# Fitting a helical minibinder to a Bradyrhizobium transcriptional regulator

How can a small protein grip a surface that offers alanines, hydroxyl groups, exposed backbone and positive charges? Any polar group it covers must give up water, while small side chains offer little to pack against. This site on a transcriptional regulator from Bradyrhizobium posed that problem for a 75-residue minibinder.

Target sequence: MRYEKQTFVEKARLAWGTPAPDWIQVLAEEADRVTATRAAKNIGYSAAVLSHVFANNYKGDLGAVEQKVRGALLGVKVMCPVYGEIGRDQCLDLQKNGPPFSSEASGRCYRSCRGIGGIPKCPNSRIPDGAR

Starting binder: GKNYEKEKLMEKLHNEDKKYDDKVIEKAKKLSEKEARELLREAYREIKKEVGDEILTEEMIEDLVDDEIRDVFEN

Co-folded model of the target and the binder:
Amino acid sequence: MRYEKQTFVEKARLAWGTPAPDWIQVLAEEADRVTATRAAKNIGYSAAVLSHVFANNYKGDLGAVEQKVRGALLGVKVMCPVYGEIGRDQCLDLQKNGPPFSSEASGRCYRSCRGIGGIPKCPNSRIPDGAR
Amino acid sequence: GKNYEKEKLMEKLHNEDKKYDDKVIEKAKKLSEKEARELLREAYREIKKEVGDEILTEEMIEDLVDDEIRDVFEN
Repeated sequence: MRYEKQTFVEKARLAWGTPAPDWIQVLAEEADRVTATRAAKNIGYSAAVLSHVFANNYKGDLGAVEQKVRGALLGVKVMCPVYGEIGRDQCLDLQKNGPPFSSEASGRCYRSCRGIGGIPKCPNSRIPDGAR
Repeated sequence: GKNYEKEKLMEKLHNEDKKYDDKVIEKAKKLSEKEARELLREAYREIKKEVGDEILTEEMIEDLVDDEIRDVFEN
């Protein structure tokens, strides 16, 4: 007889309270529906990271995880000065890019996310002021 | 600080886990469930050596293995 495993929603509610934040609930529901492995891959993380997030014990950039969830699972869009309307998850991925650039547009995006080269810093950027 | 060190270990956990997921899962699909569980446990224990027991406990490893086995064999 197999032991019944606690669902990710149940784990999250124990760690985050009732109610858990909406994006935590959505992520946990997706992980229960398709597996934590697949849910994590969809938002650009690993199942191990999600385990820490559901336990309310993730010591990395939790806000970045939230924004990936909101983009990928809740359909949140942002207006990129370079690429126009894109998913928030796509925006976060673009912020990780750096030289050498694959296109002129990617170079403009790099500068816009950082507010360098005479370009105002994009309000969607999570990159700290002064970081390169 | 202890929080700074944990943040670095979380980034390391993410990078190591992401690096090997697809290869390990493709191997697991070719094995019996019992063999696949052992393969997945071993993969996580290698990551545990890098990030430490506090970051990746044995209980977490069993939960992660159960999740991946469900993905491979039940869906």

All structures and outcomes here were computed, and binding was never measured. Each mutant was made by editing the best binder so far, called the template, and was compared with it.

## 1. E7D/D67Y/E74R

Binder Asp67, on helix 3, hydrogen-bonded to the backbone of target Ala36 and Thr37 and to that threonine's hydroxyl. Binder Glu7 only grazed the target, and Glu74 had no lasting contact. The mutant was predicted to be severely damaging. No reliable complex emerged, perhaps because tyrosine could not reproduce aspartate's compact bonding.

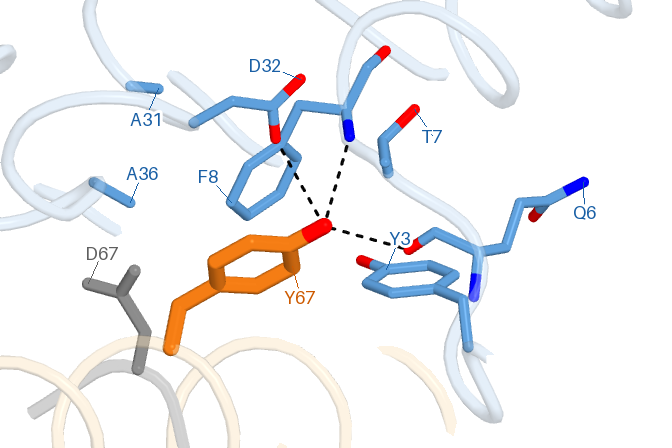
D67Y near target Phe8 and Ala36, with the old side chain gray, the new one orange and target residues blue. In every panel, a dashed line is a polar contact in that particular model; some don't hold up in repeat predictions, and the text doesn't count them.

## 2. E7P/I25K/D67N/E74M

The same positions changed, along with binder Ile25, which lay outside the interface. This mutant underperformed badly in silico and could not be placed with confidence. Asparagine's lack of charge may have mattered, but proline could also have disturbed helix 1.

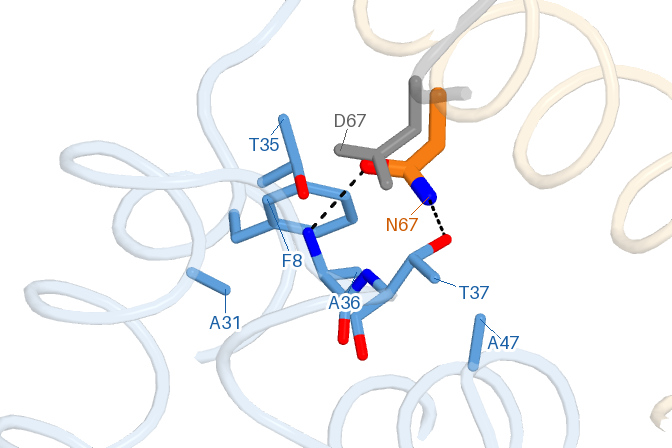
D67N beside target Thr35, Ala36 and Thr37.

## 3. E7D/R37K

Binder Glu7 brushed target Lys59 and Gly60, while binder Arg37 had no steady partner. The predicted effect was negative. The binding mode became uncertain, which these sparse contacts did not explain.

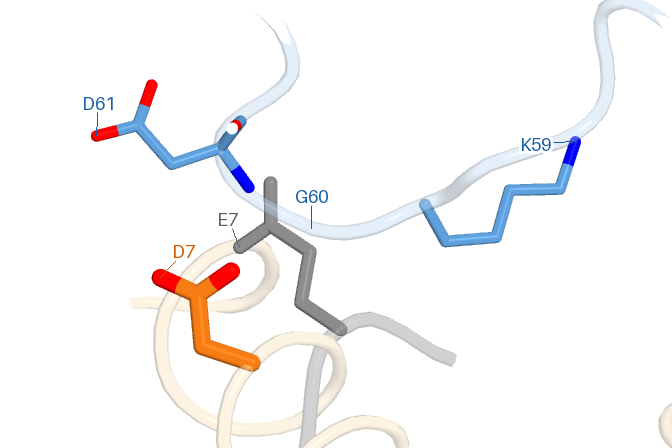
E7D near target Lys59, Gly60 and Asp61.

## 4. L64F

Binder Leu64 rested against target Ala47 and Ala48. By the model, the mutant was less likely to bind. It found no dependable docking position, suggesting that the alanines left too little room for a rigid ring.

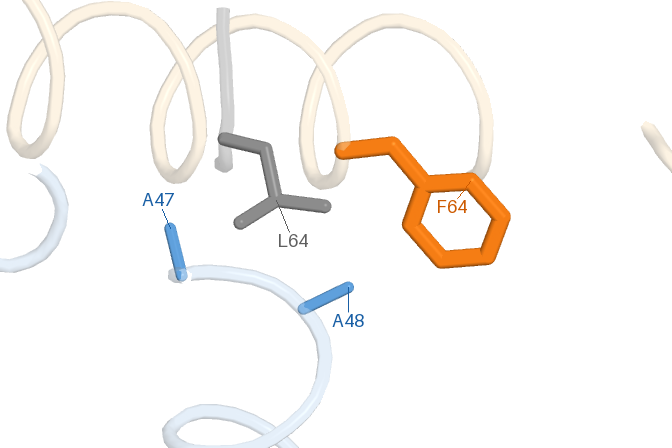
L64F laid onto the template's pose, beside target Ala47 and Ala48.

## 5. L64I/D67S

These edits altered both the leucine covering the target's alanine pair and the aspartate bonded to its backbone. The mutant underperformed in silico, leaving its placement unresolved. Serine may have been too short, or isoleucine's branching awkward.

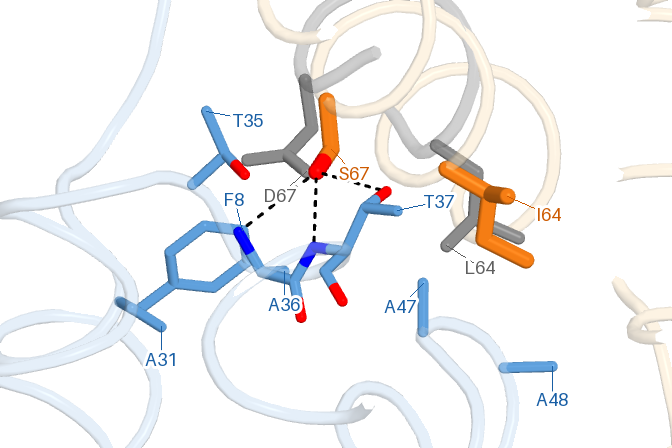
L64I/D67S with target Ala36, Thr37, Ala47 and Ala48.

## 6. H14N

Binder His14, on helix 1, lay against target Tyr45 and Val49. The edit was predicted to be advantageous and entered the template. Asn14 kept both contacts and hydrogen-bonded to the backbone and side chain of target Ser46, while binder Lys18 reached target Gly44 and Tyr45. The smaller amide probably matched this loop's polar groups better.

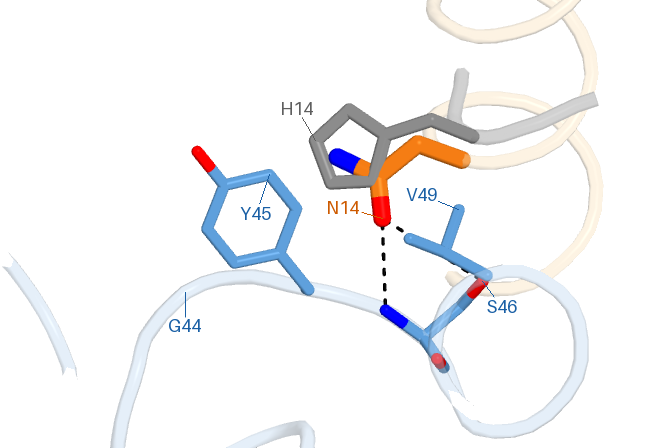
H14N among target Gly44, Tyr45, Ser46 and Val49.

## 7. K6T/L13I/D22E/D67H

Binder Lys6 touched target Lys59, binder Leu13 met target Ala48, and binder Asp22 formed a salt bridge with target Lys41. Binder Asp67 still held its hydrogen bonds. The predicted effect was strongly negative, and no trustworthy complex resulted. Losing Asp67 was again a plausible cause, though three other contacting residues had changed.

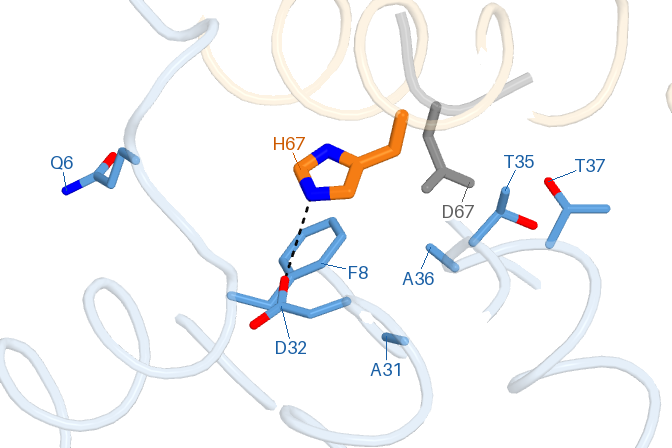
D67H near target Phe8, Ala36 and Thr37.

## 8. M10L

Binder Met10 lay across target His52, Tyr58, Lys59 and Gly60. Leucine was predicted to be damaging. It kept the first three contacts but missed Gly60, so methionine's longer, flexible chain may have followed this surface more closely.

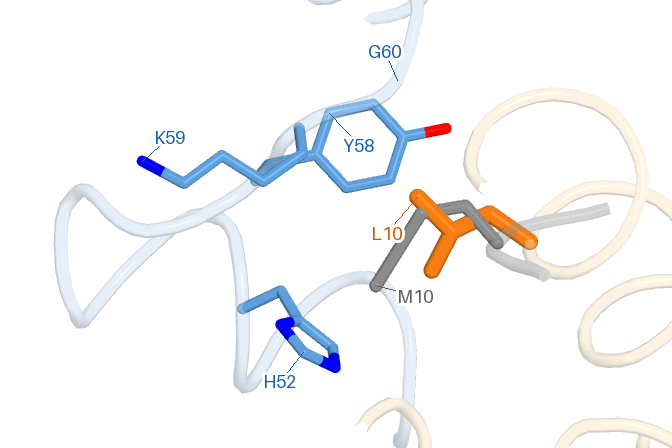
M10L against target His52, Tyr58, Lys59 and Gly60.

## 9. D17E/E68T

Binder Asp17 hydrogen-bonded to target Ser46 and the Ala48 backbone, and binder Glu68 leaned on target Thr37. The mutant outperformed the template in silico and replaced it. Glu17 retained those bonds and added packing against target Ala48, Thr68 hydrogen-bonded to target Thr37, and binder Asp71 gained a bond to target Thr35. Either glutamate's reach or threonine's hydroxyl could have helped.

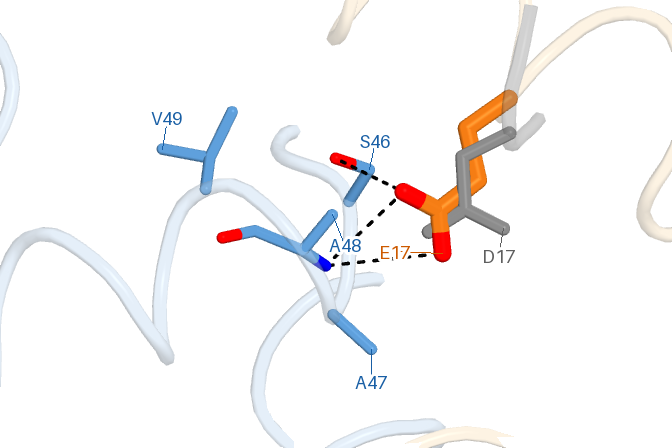
D17E beside target Ser46, Ala47 and Ala48.

## 10. E17I/Y44W

Binder Glu17 bonded to target Ser46 and Ala48, whereas binder Tyr44 had no regular contact. The model made this mutant much less likely to bind. Ile17 merely touched target Ser46, and Trp44 met target Ala48, which binder Leu13 no longer reached. Hydrogen bonds lost without compensation, or crowding by tryptophan, might have been responsible.

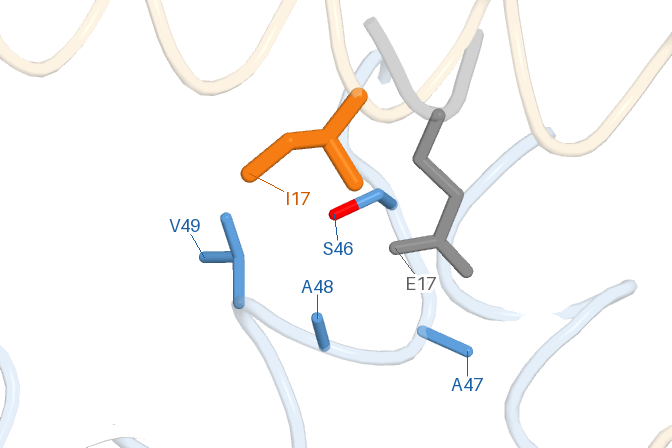
E17I near target Ser46 and Ala48.

## 11. K6A/D21I/D71E

Binder Lys6 touched target Lys59, and binder Asp21 had no stable partner. Binder Asp71 contacted target Thr35 and Thr37 and paired with Arg38. The predicted effect was positive, so all three edits were carried forward. Ala6 preserved its contact, Ile21 made none, and Glu71 kept the salt bridge while also packing against target Arg38. A longer acid, or less repulsion between lysines, may have contributed.

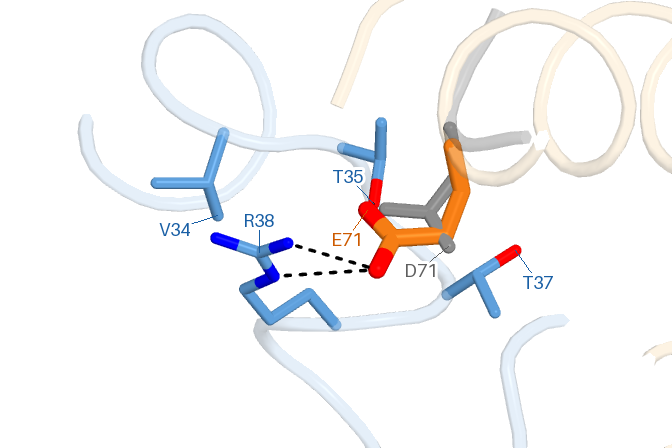
D71E with target Thr35, Thr37 and Arg38.

## 12. E71M/N75Q

Binder Glu71 hydrogen-bonded to target Thr35 and paired with target Arg38, which binder Asn75 only skimmed. Together the edits were predicted to be highly damaging. No convincing arrangement remained, probably because methionine could not replace the acid's polar interactions.

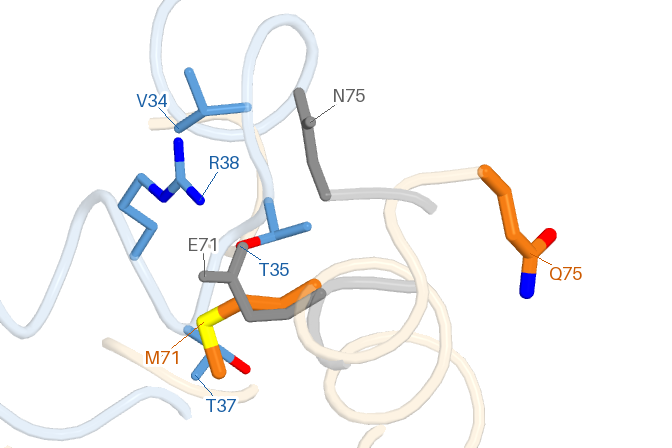
E71M/N75Q laid onto the template's pose, near target Thr35 and Arg38.

## 13. E7Q/M10I/E17Y/D67T

Besides the peripheral Glu7, this mutant changed binder Met10, Glu17 and Asp67, which engaged the target around His52, Ser46 and Thr37, respectively. It underperformed by a wide margin in silico and gave no credible complex. With three patches altered at once, no single cause could be assigned.

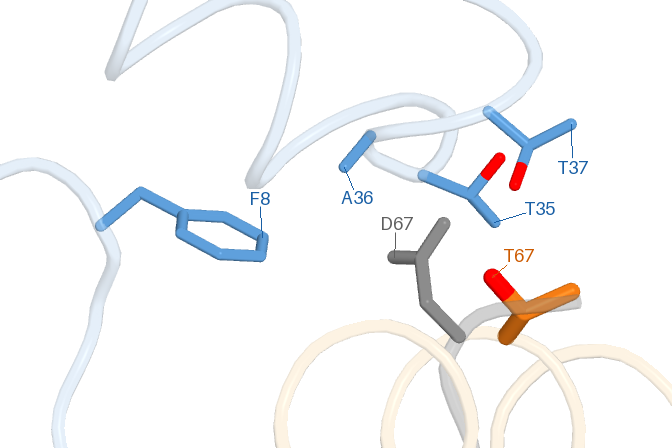
D67T beside target Thr35, Ala36 and Thr37.

## 14. E17F/K23E/A43K/I55L

Binder Glu17 hydrogen-bonded to target Ser46 and the backbone of Ala47 and Ala48. Binder Ile55 bonded through its own backbone to target His52, while binder Lys23 and Ala43 lacked steady contacts. The mutant was more likely to bind, by the model, and became the template.

Phe17 covered target Ser46 and Ala48 without hydrogen bonds, and Leu55 kept the backbone bond. Binder Ile21 now reached target Thr37, although binder Thr68 lost its bond there. Nonpolar packing may have repaid the lost bonds, but no edit was isolated.

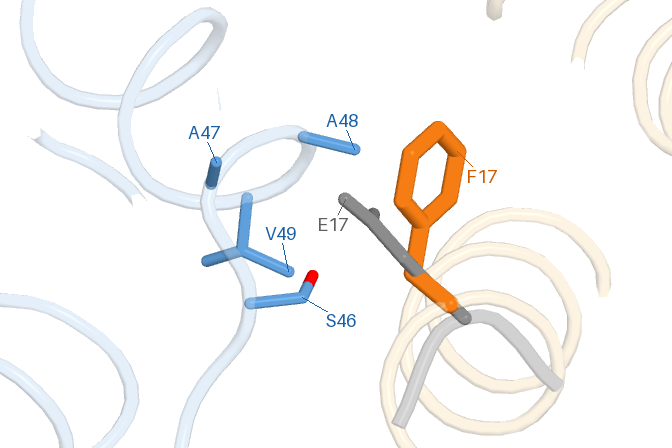
E17F beside target Ser46, Ala47 and Ala48.

## 15. F17Y

This edit added a hydroxyl to the binder ring covering target Ser46 and Ala48. Its predicted effect was negative. Tyr17 hydrogen-bonded to target Thr37 and shifted from Ala48 to Ala47, while the contacts of binder Ile21 and Leu55 disappeared. Accommodating the hydroxyl apparently cost more than its bond returned.

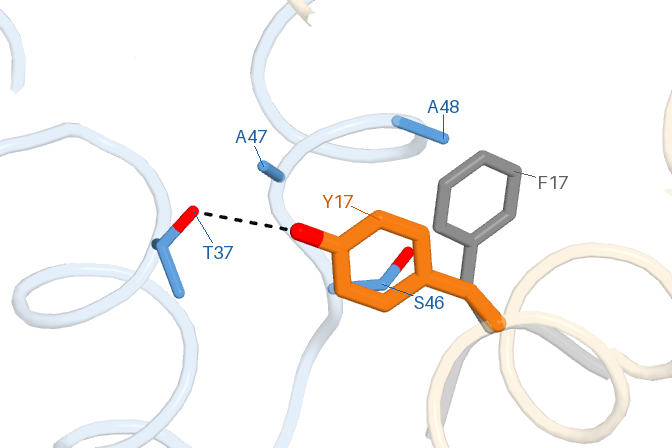
F17Y among target Thr37, Ser46, Ala47 and Ala48.

## 16. M10L/N14H

Binder Met10 touched target His52, Tyr58 and Lys59, and binder Asn14 bonded to target Ser46. The pair was predicted to be severely damaging. Leu10 missed target His52, His14 lacked the serine bonds, and binder Lys18 and Ile21 lost their contacts. Since M10L alone had done less harm in an earlier template, losing asparagine probably added to the cost.

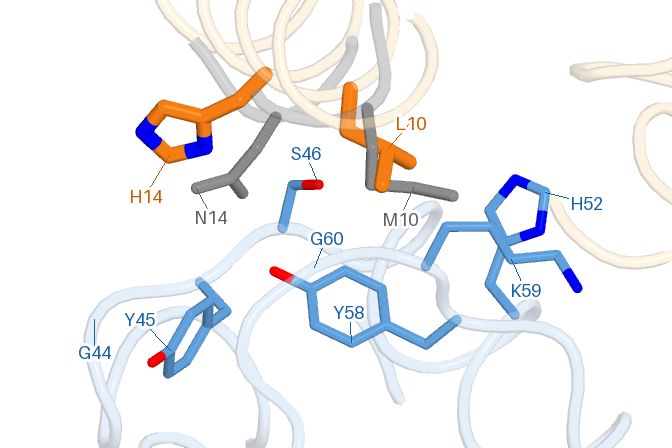
M10L/N14H with target Tyr45, Ser46, His52 and Tyr58.

## What this target wants from a binder

Mutant 14 was the best design and far outperformed the start in silico, with a confidently predicted interface. It carried K6A/H14N/D17F/D21I/K23E/A43K/I55L/E68T/D71E.

Final binder: GKNYEAEKLMEKLNNEFKKYIDEVIEKAKKLSEKEARELLREKYREIKKEVGDELLTEEMIEDLVDDTIREVFEN

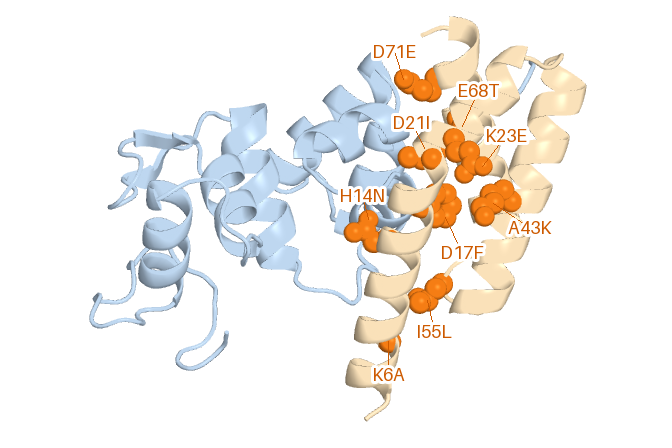
The final complex, with the target pale blue, the binder pale orange and side chains that differ from the start as orange spheres.

On binder helix 3, the predictions favored aspartate at 67 against the target's Ala36 and Thr37 backbone, glutamate at 71 beside target Thr35 and Arg38, and leucine at 64 over the alanine pair. Every mutant lacking Asp67 underperformed, although each carried other edits. Binder Asp22, Asp63 and Asp66 added salt bridges to target lysines.

On binder helix 1, the predictions favored flexible methionine at 10 and a small hydrogen-bonding amide at 14, both supported by single edits. Position 17 accepted either an acid that bonded to target Ser46 or a phenyl ring that covered it.

The model argued against removing the binder's acids at 67 or 71, and against phenylalanine at 64, leucine at 10, histidine at 14 and tyrosine at 17. An added hydrogen bond did not ensure a predicted gain when neighboring contacts were lost with it.